The target is a dual specificity protein phosphatase from Piscirickettsiaceae. Its binding site combines strand residues with several neighboring helices and loops, and the binder is a helical miniprotein of 70 residues. All structures and outcomes here come from computation, and none has been measured in an experiment.

Target sequence: MPKPRAEQLQQDILSYKEQGVTHVVSLLKPTEVEAFQMTEEAAVCKAHQLSFTHFPIKDMDVPEISALKELNLQLKQQLAKEGHIAIHCHGGRGRAGIVAISLMIEHGYDATEAMKIASEARGDKMPVCDLQVEFIHAYR

Starting binder sequence: MSVLSDEEIEEIADELIDLFFGGEGNSRRLRRAARRLLRRFDANAEKYSPRVRRRVALLKILLAEIIASS

Co-folded model of the target and the binder:
């Protein structure tokens, strides 16, 4: 039944736009993009004047530091504008939290402070594993 | 639109952040209130202190994750 999933994608993007989102970041792996029928997300974003970045991160894993720094340079520019960003990873494994924590560090929060804030916002431990905790401490 | 002071922006931002943590975190009404504050901030962003700008950046970062999870 592909029609309900296609309508859901459109509804999700329209909801983002209604909330003032101007830029969408997807952290889904290519296999998740296929499984969740999200291959059209970039095109739907463009059709609604939203910019889009695909930055795949494996669940329970970390990106390359240099790649994340490049993403965060772009995201800092978007945060400086009047619009808002939506960062999604679908599945709730904390990948969006890794990006959010690193972005807090880019804005002057130290790693321990940023992890505490993210954990409070989630209501549970963030990052979710030791690999990710070590990554955040190494992020500069 | 009138220009909010450093203290006014910071107080409203703190209240919204607290409400996000206190059980209203995914409320569309709370997110709309946050967007209204952010538009007022963005219209005069350069006039605010570094402390206020950093606090507002935190609100924007939290919204980026929360909006996507709603």

At the outset, the binder's third helix supplies most of the interface. Its L58 and I61 rest on nonpolar target residues around M104, and its A64 forms a backbone hydrogen bond with target I87. The second helix lies along target Q19, E82 and H84, while the first touches target E120 and A121 through F21. Substitutions always refer to the binder, and each design is made from and compared with the incumbent, the best design so far.

R35K + D42L is computed to be highly unfavorable. In the starting binder, R35 lies against target Q19 and D42 against target E82. The variant cannot be placed reliably on the target, so there are no new contacts to interpret, and neither substitution can be singled out.

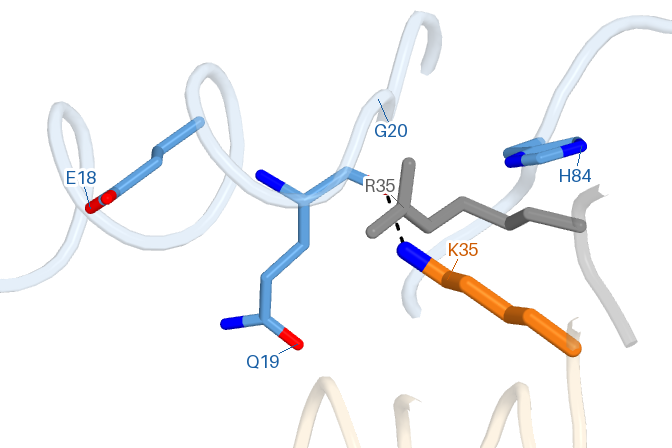
R35K near target Q19 and H84, with the old side chain in gray, the new one in orange and target residues in blue. Here and below, any dashes link polar atoms that lie close in one sampled model; only those that persist from model to model count as bonds in the text.

D42F gives a much better predicted binder and becomes the incumbent. The aspartate touched only target E82, whereas phenylalanine spreads across target A80, K81 and E82. Binder K60 also gains a hydrogen bond to the backbone of target G83, and binder I67 reaches target H84. The likely benefit is twofold: an acid is removed from beside another acid, and a broad ring covers more of the loop.

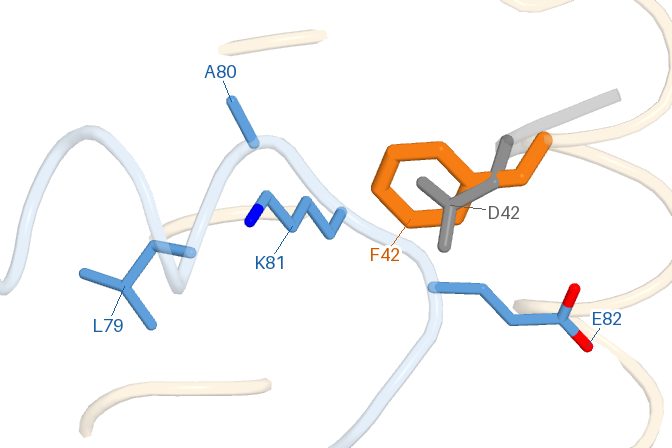
D42F beside target A80, K81 and E82.

With R39A + K60R + I67L, the design is expected to be a far weaker binder, and its placement is uncertain. R39 only grazed target E82, but K60 donated hydrogen bonds to the backbone of target L79, K81 and G83, and I67 nestled against target Y16, Q19, V21 and H84. Arginine's wide, flat tip may not fit where lysine's compact amine does, although the three changes cannot be separated.

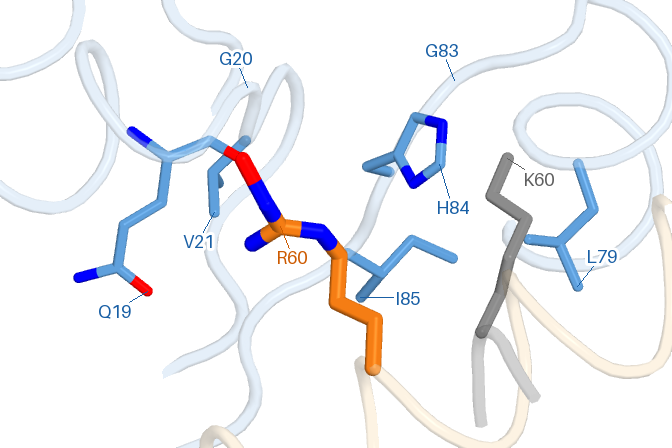
K60R near target L79, G83 and H84.

R35T + F42H + I67L is a poorer predicted binder. T35 hydrogen bonds to target H84, giving up arginine's contacts with target E18 and Q19. H42 covers the same loop as phenylalanine and adds hydrogen bonds to the backbone of target A80 and K81, but L67 keeps only a faint touch on target Y16. Even a new salt bridge from binder R28 to target E18 does not rescue the design, perhaps because exposed polar contacts repay little of the lost nonpolar packing.

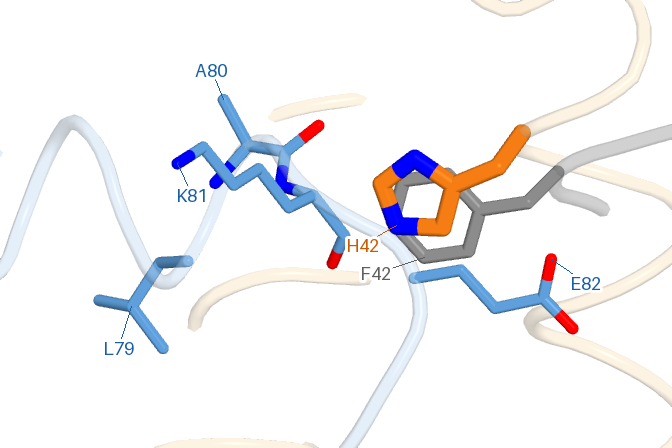
F42H beside target A80, K81 and E82.

The pair L38W + L63F is computed to be very unfavorable. Both leucines face target H84, L38 closely and L63 only marginally. No dependable bound arrangement emerges, and one possible reason is that two large rings crowd this spot.

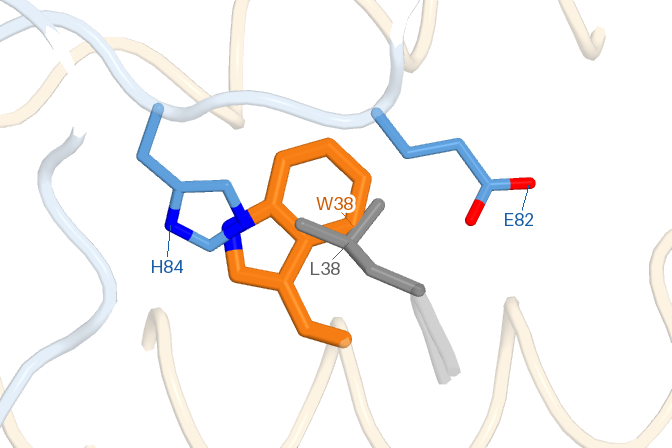
L38W near target E82 and H84.

F42I + L62W yields a much poorer predicted binder, with no trustworthy model of the complex. It removes the ring from the target's A80 to E82 loop and adds bulk where L62 skimmed target M104, I117 and A121. Either lost coverage or crowding could be responsible.

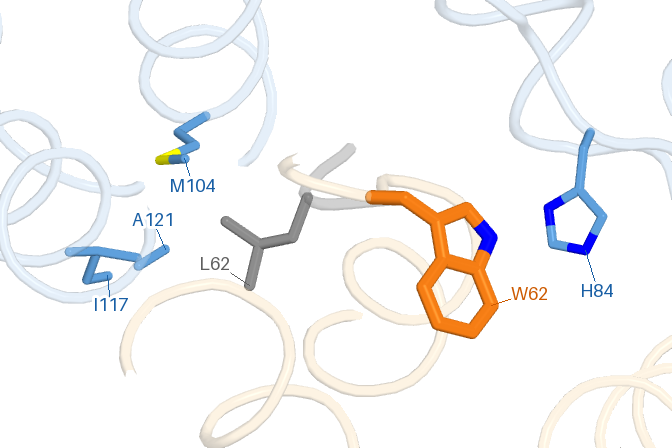
L62W near target M104, I117 and A121, with the variant overlaid on the earlier design's pose.

R54Q alone is expected to make a far weaker binder. The arginine lay against target Y109, and with glutamine the binder has no well-defined position. One modest contact hardly explains so large an effect, but the shorter, neutral replacement suggests that length or positive charge matters here.

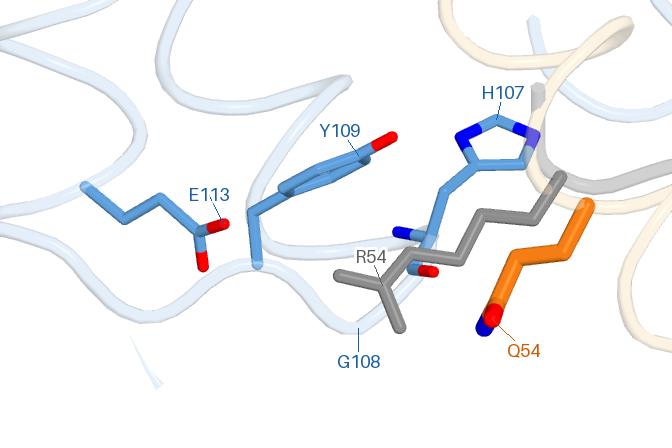
R54Q near target H107, G108 and Y109, superimposed on the earlier design's pose.

For R54Y + A64K + E65I, the computed effect is strongly unfavorable, and the binding mode is unresolved. Besides replacing the arginine at target Y109 and the glutamate at target A96, this design puts a long lysine where A64 sat against target I85 and I87. A site that brings the two backbones within hydrogen bonding distance probably has little room for it.

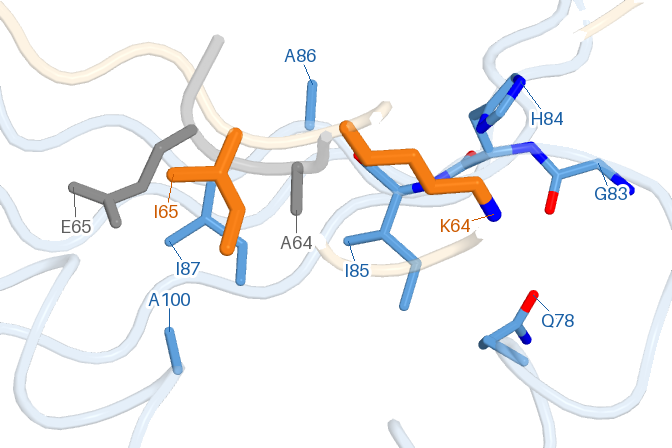
A64K and E65I near target I85, I87 and A100, shown on the earlier design's pose.

R31H + R54P is a far poorer predicted binder that settles into no convincing position. R31 had hydrogen bonded to target Q19, and R54 had leaned on target Y109. Position 54 again loses its positive charge, and proline, lacking a backbone amide hydrogen, may also disturb the third helix.

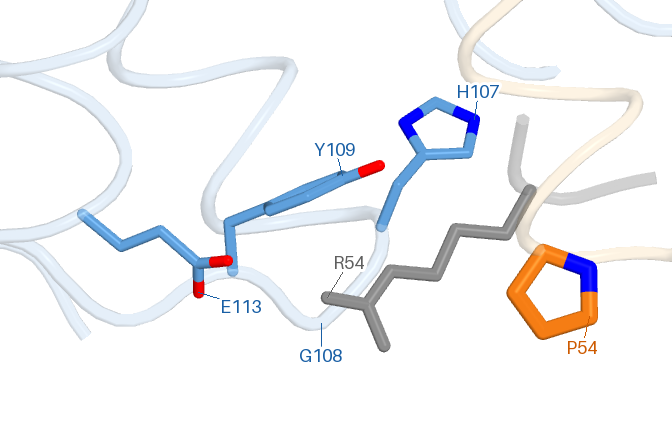
R54P near target G108 and Y109, overlaid on the earlier design's pose.

L63M + E65D + A68V is expected to be a weaker binder. M63 stays at the fringe of target H84, but the end of the helix shifts its contacts. D65 leaves target A96 for A86 and forms backbone hydrogen bonds with target I85 and I87, while V68 meets target H90 instead of H88. Binder A64 loses its bond to target I87, and binder I67 gains one while leaving target V21 and H84. This altered register apparently fits less well.

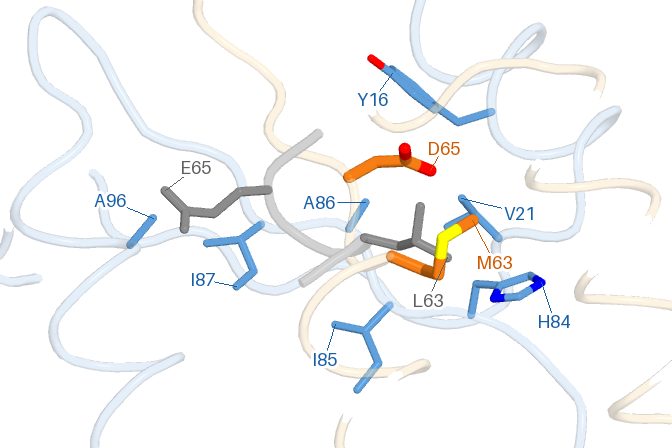
E65D and L63M near target H84, I85, I87 and A96.

K60Y + L62R is computed to be markedly unfavorable, leaving the complex poorly defined. Tyrosine cannot reproduce lysine's set of hydrogen bonds to the backbone of target L79, K81 and G83. Arginine, meanwhile, brings a charge toward nonpolar target M104, I117 and A121. Both are plausible costs.

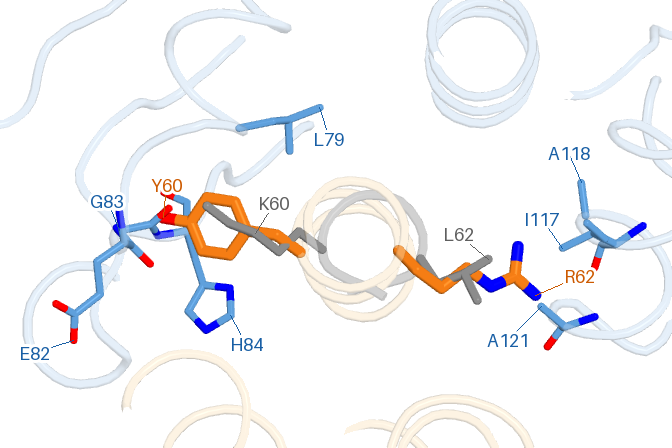
K60Y and L62R near target L79, G83, I117 and A121, placed on the earlier design's pose.

The combination F21I + L38I + F42S makes a poorer predicted binder. I21 retains target E120 but loses A121, and I38 holds target H84 as leucine did. S42 only brushes target E82, and binder K60 loses its hydrogen bond to target K81. Reduced coverage of this loop is a likely contributor, given what D42F achieved alone.

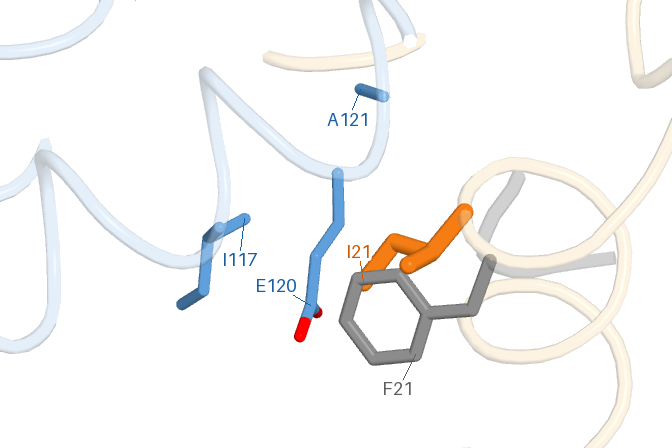
F21I near target I117, E120 and A121.

F21R + E65W is expected to be a stronger binder and takes over as the incumbent. R21 lies against target I117 and forms a salt bridge with target E120, though it also approaches the like charge of target K116. Where E65 touched only target A96, tryptophan reaches target A96, G97, A100, A118, R122 and M126. A large ring seems well suited to this mostly nonpolar pocket, but the credit belongs to the pair.

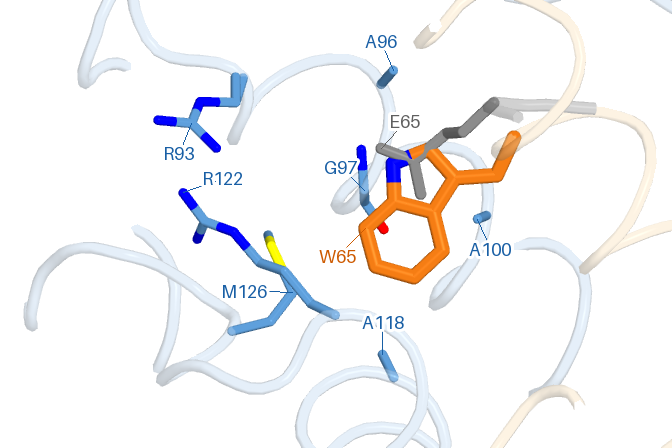
E65W among target A96, G97, A100, A118, R122 and M126.

With R35E + R55Y + L62R, the result is a much poorer predicted binder. E35 keeps no lasting contact where arginine lay on target Q19 and H84. Y55, like its predecessor, hardly reaches target Y109, and R62 retains only a light touch on target I117, from which binder R21 withdraws. Lost packing at 35 and a charge beside nonpolar surface at 62 may both count.

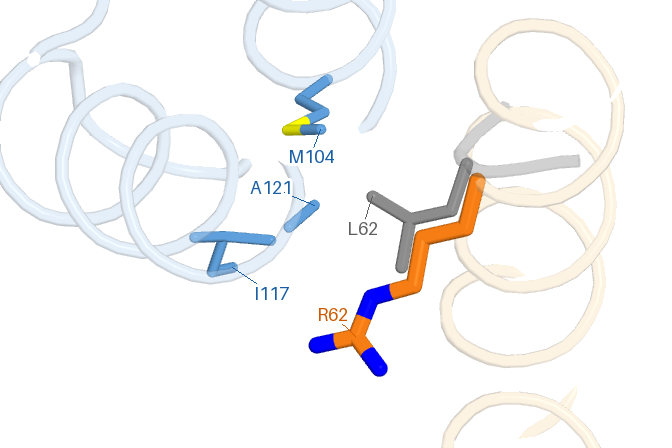
L62R near target M104, I117 and A121.

G23K + R55S + A64G is computed to be unfavorable. K23 loses glycine's slight contact with target E120 and A121, and S55 remains peripheral to target Y109. G64 only skims the strand at target I85 to I87, without alanine's packing or backbone hydrogen bond. Losing the methyl group probably loosens this fit, and glycine also tends to destabilize helices.

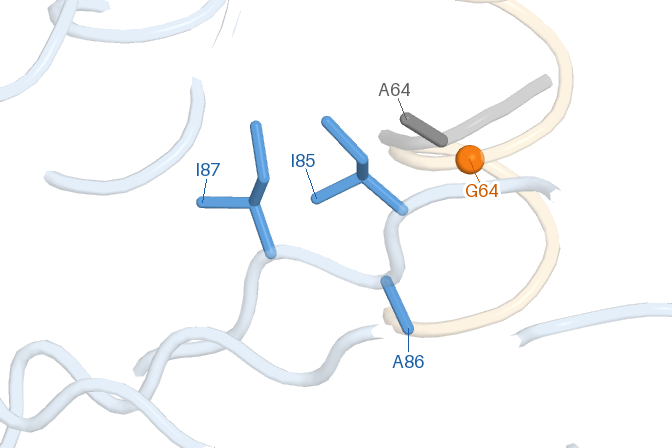
A64G beside target I85, A86 and I87.

R31Q + L38I + R54K is a better predicted binder, and all three substitutions pass into the new incumbent. Q31 only grazes target Q19, as arginine did in the previous incumbent, and I38 preserves the contact with target H84. The clearest change is at 54, where arginine lay on target H107 and Y109, while lysine lies on target G108 and Y109 and hydrogen bonds to the G108 backbone. This fits a preference for a long, positive side chain, though lysine's contribution is not isolated.

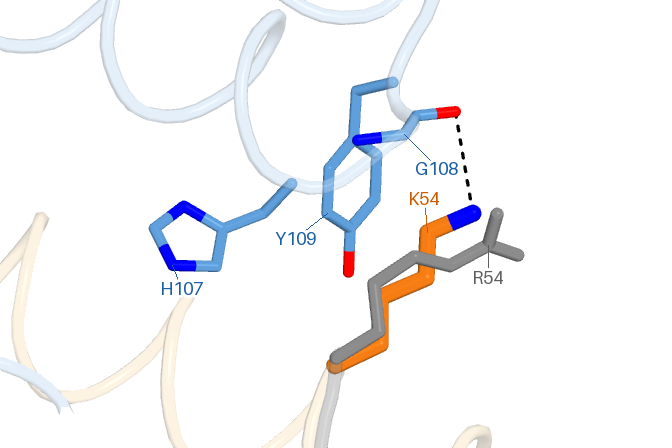
R54K beside target H107, G108 and Y109.

A57I + I67L is expected to be a much weaker binder. I57 adds target L79 to alanine's contact with target H107, and L67 trades target Y16 and V21 for Q19. The second helix also changes its grip, with binder R39 taking over target Q19 and H84 from R35 and I38. Extra bulk at 57 may be pushing the binder out of place.

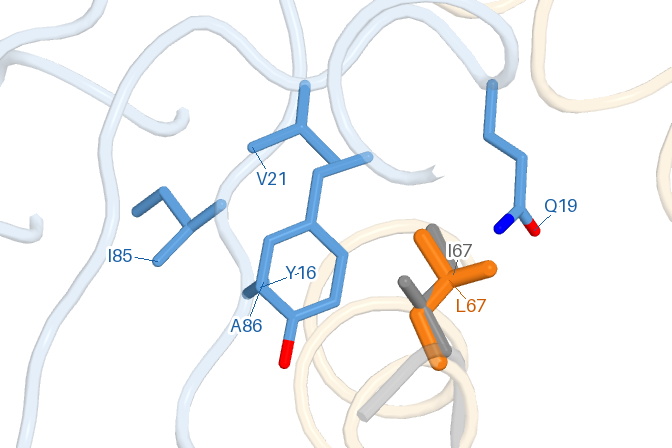
I67L near target Y16, Q19 and V21.

G23Q on its own gives a poorer predicted binder. This loop position exchanges faint contacts with target E120 and A121 for an equally faint one with target G123, and binder L62 gains contact with target I117. These changes do not explain the loss. The loop may need a backbone conformation that glycine adopts most easily.

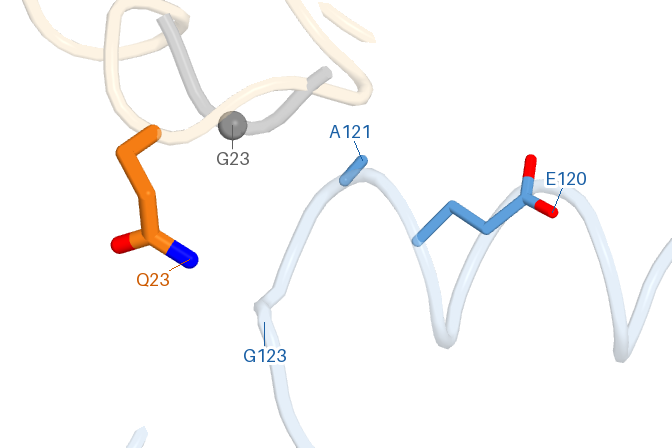
G23Q near target E120, A121 and G123.

I67L alone leaves predicted binding essentially unchanged, and the incumbent stays. Leucine again moves from target Y16 and V21 to Q19, an exchange this design evidently tolerates. That points to A57I, alone or in combination with leucine, as the source of the large loss from A57I + I67L.

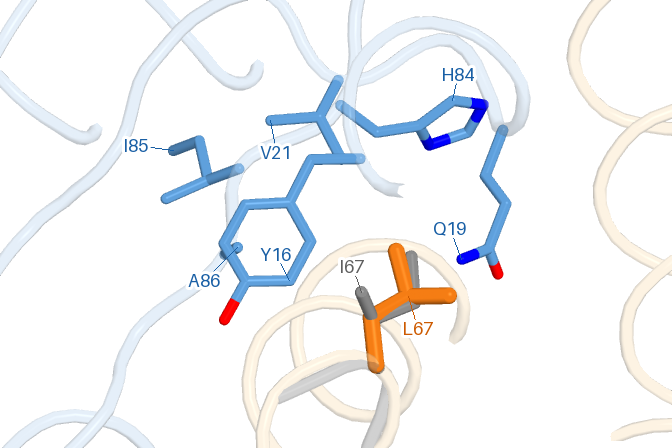
I67L beside target Y16, Q19, V21 and H84.

The best design overall carries F21R + R31Q + L38I + D42F + R54K + E65W. It is a far better predicted binder than the starting sequence, and its interface is modelled with confidence.

Final binder sequence: MSVLSDEEIEEIADELIDLFRGGEGNSRRLQRAARRLIRRFFANAEKYSPRVRKRVALLKILLAWIIASS

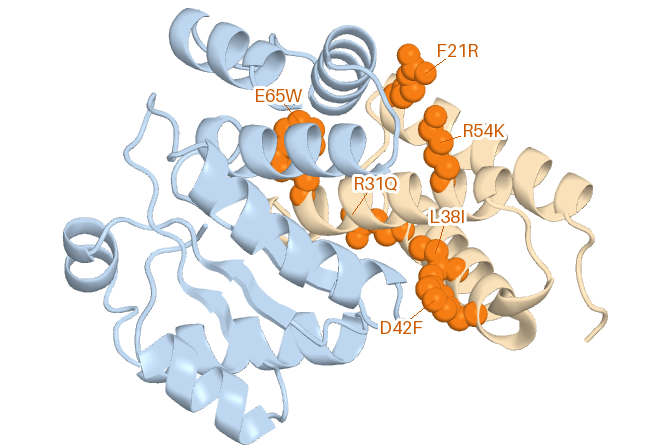
The final complex, with the target in pale blue, the binder in pale orange and side chains that differ from the start as orange spheres.

For this target, the predictions favor a third helix with a nonpolar center. Binder L58 and I61, never varied here, cover the surface around target M104, and tryptophan at 65 fills the pocket by target A96, A100 and M126. Small alanines appear to suit 57, against target H107, and 64, against target I85 and I87. Position 67 accepts isoleucine or leucine.

Around that center, the predictions favor phenylalanine at binder position 42 over the target's A80 to E82 loop, and an aliphatic residue at 38 with arginine at 35 beside target H84. Lysine at 60 bonds to the target backbone, lysine or arginine at 54 meets target Y109, and arginine at 21 pairs with target E120. The clearest things to avoid are glutamine at 54 and at 23, each computed to be unfavorable alone. On the less direct evidence of combined substitutions, the predictions also discourage added bulk at 57 or 64, glycine at 64, large or charged residues at 62, and replacing the lysine at 60.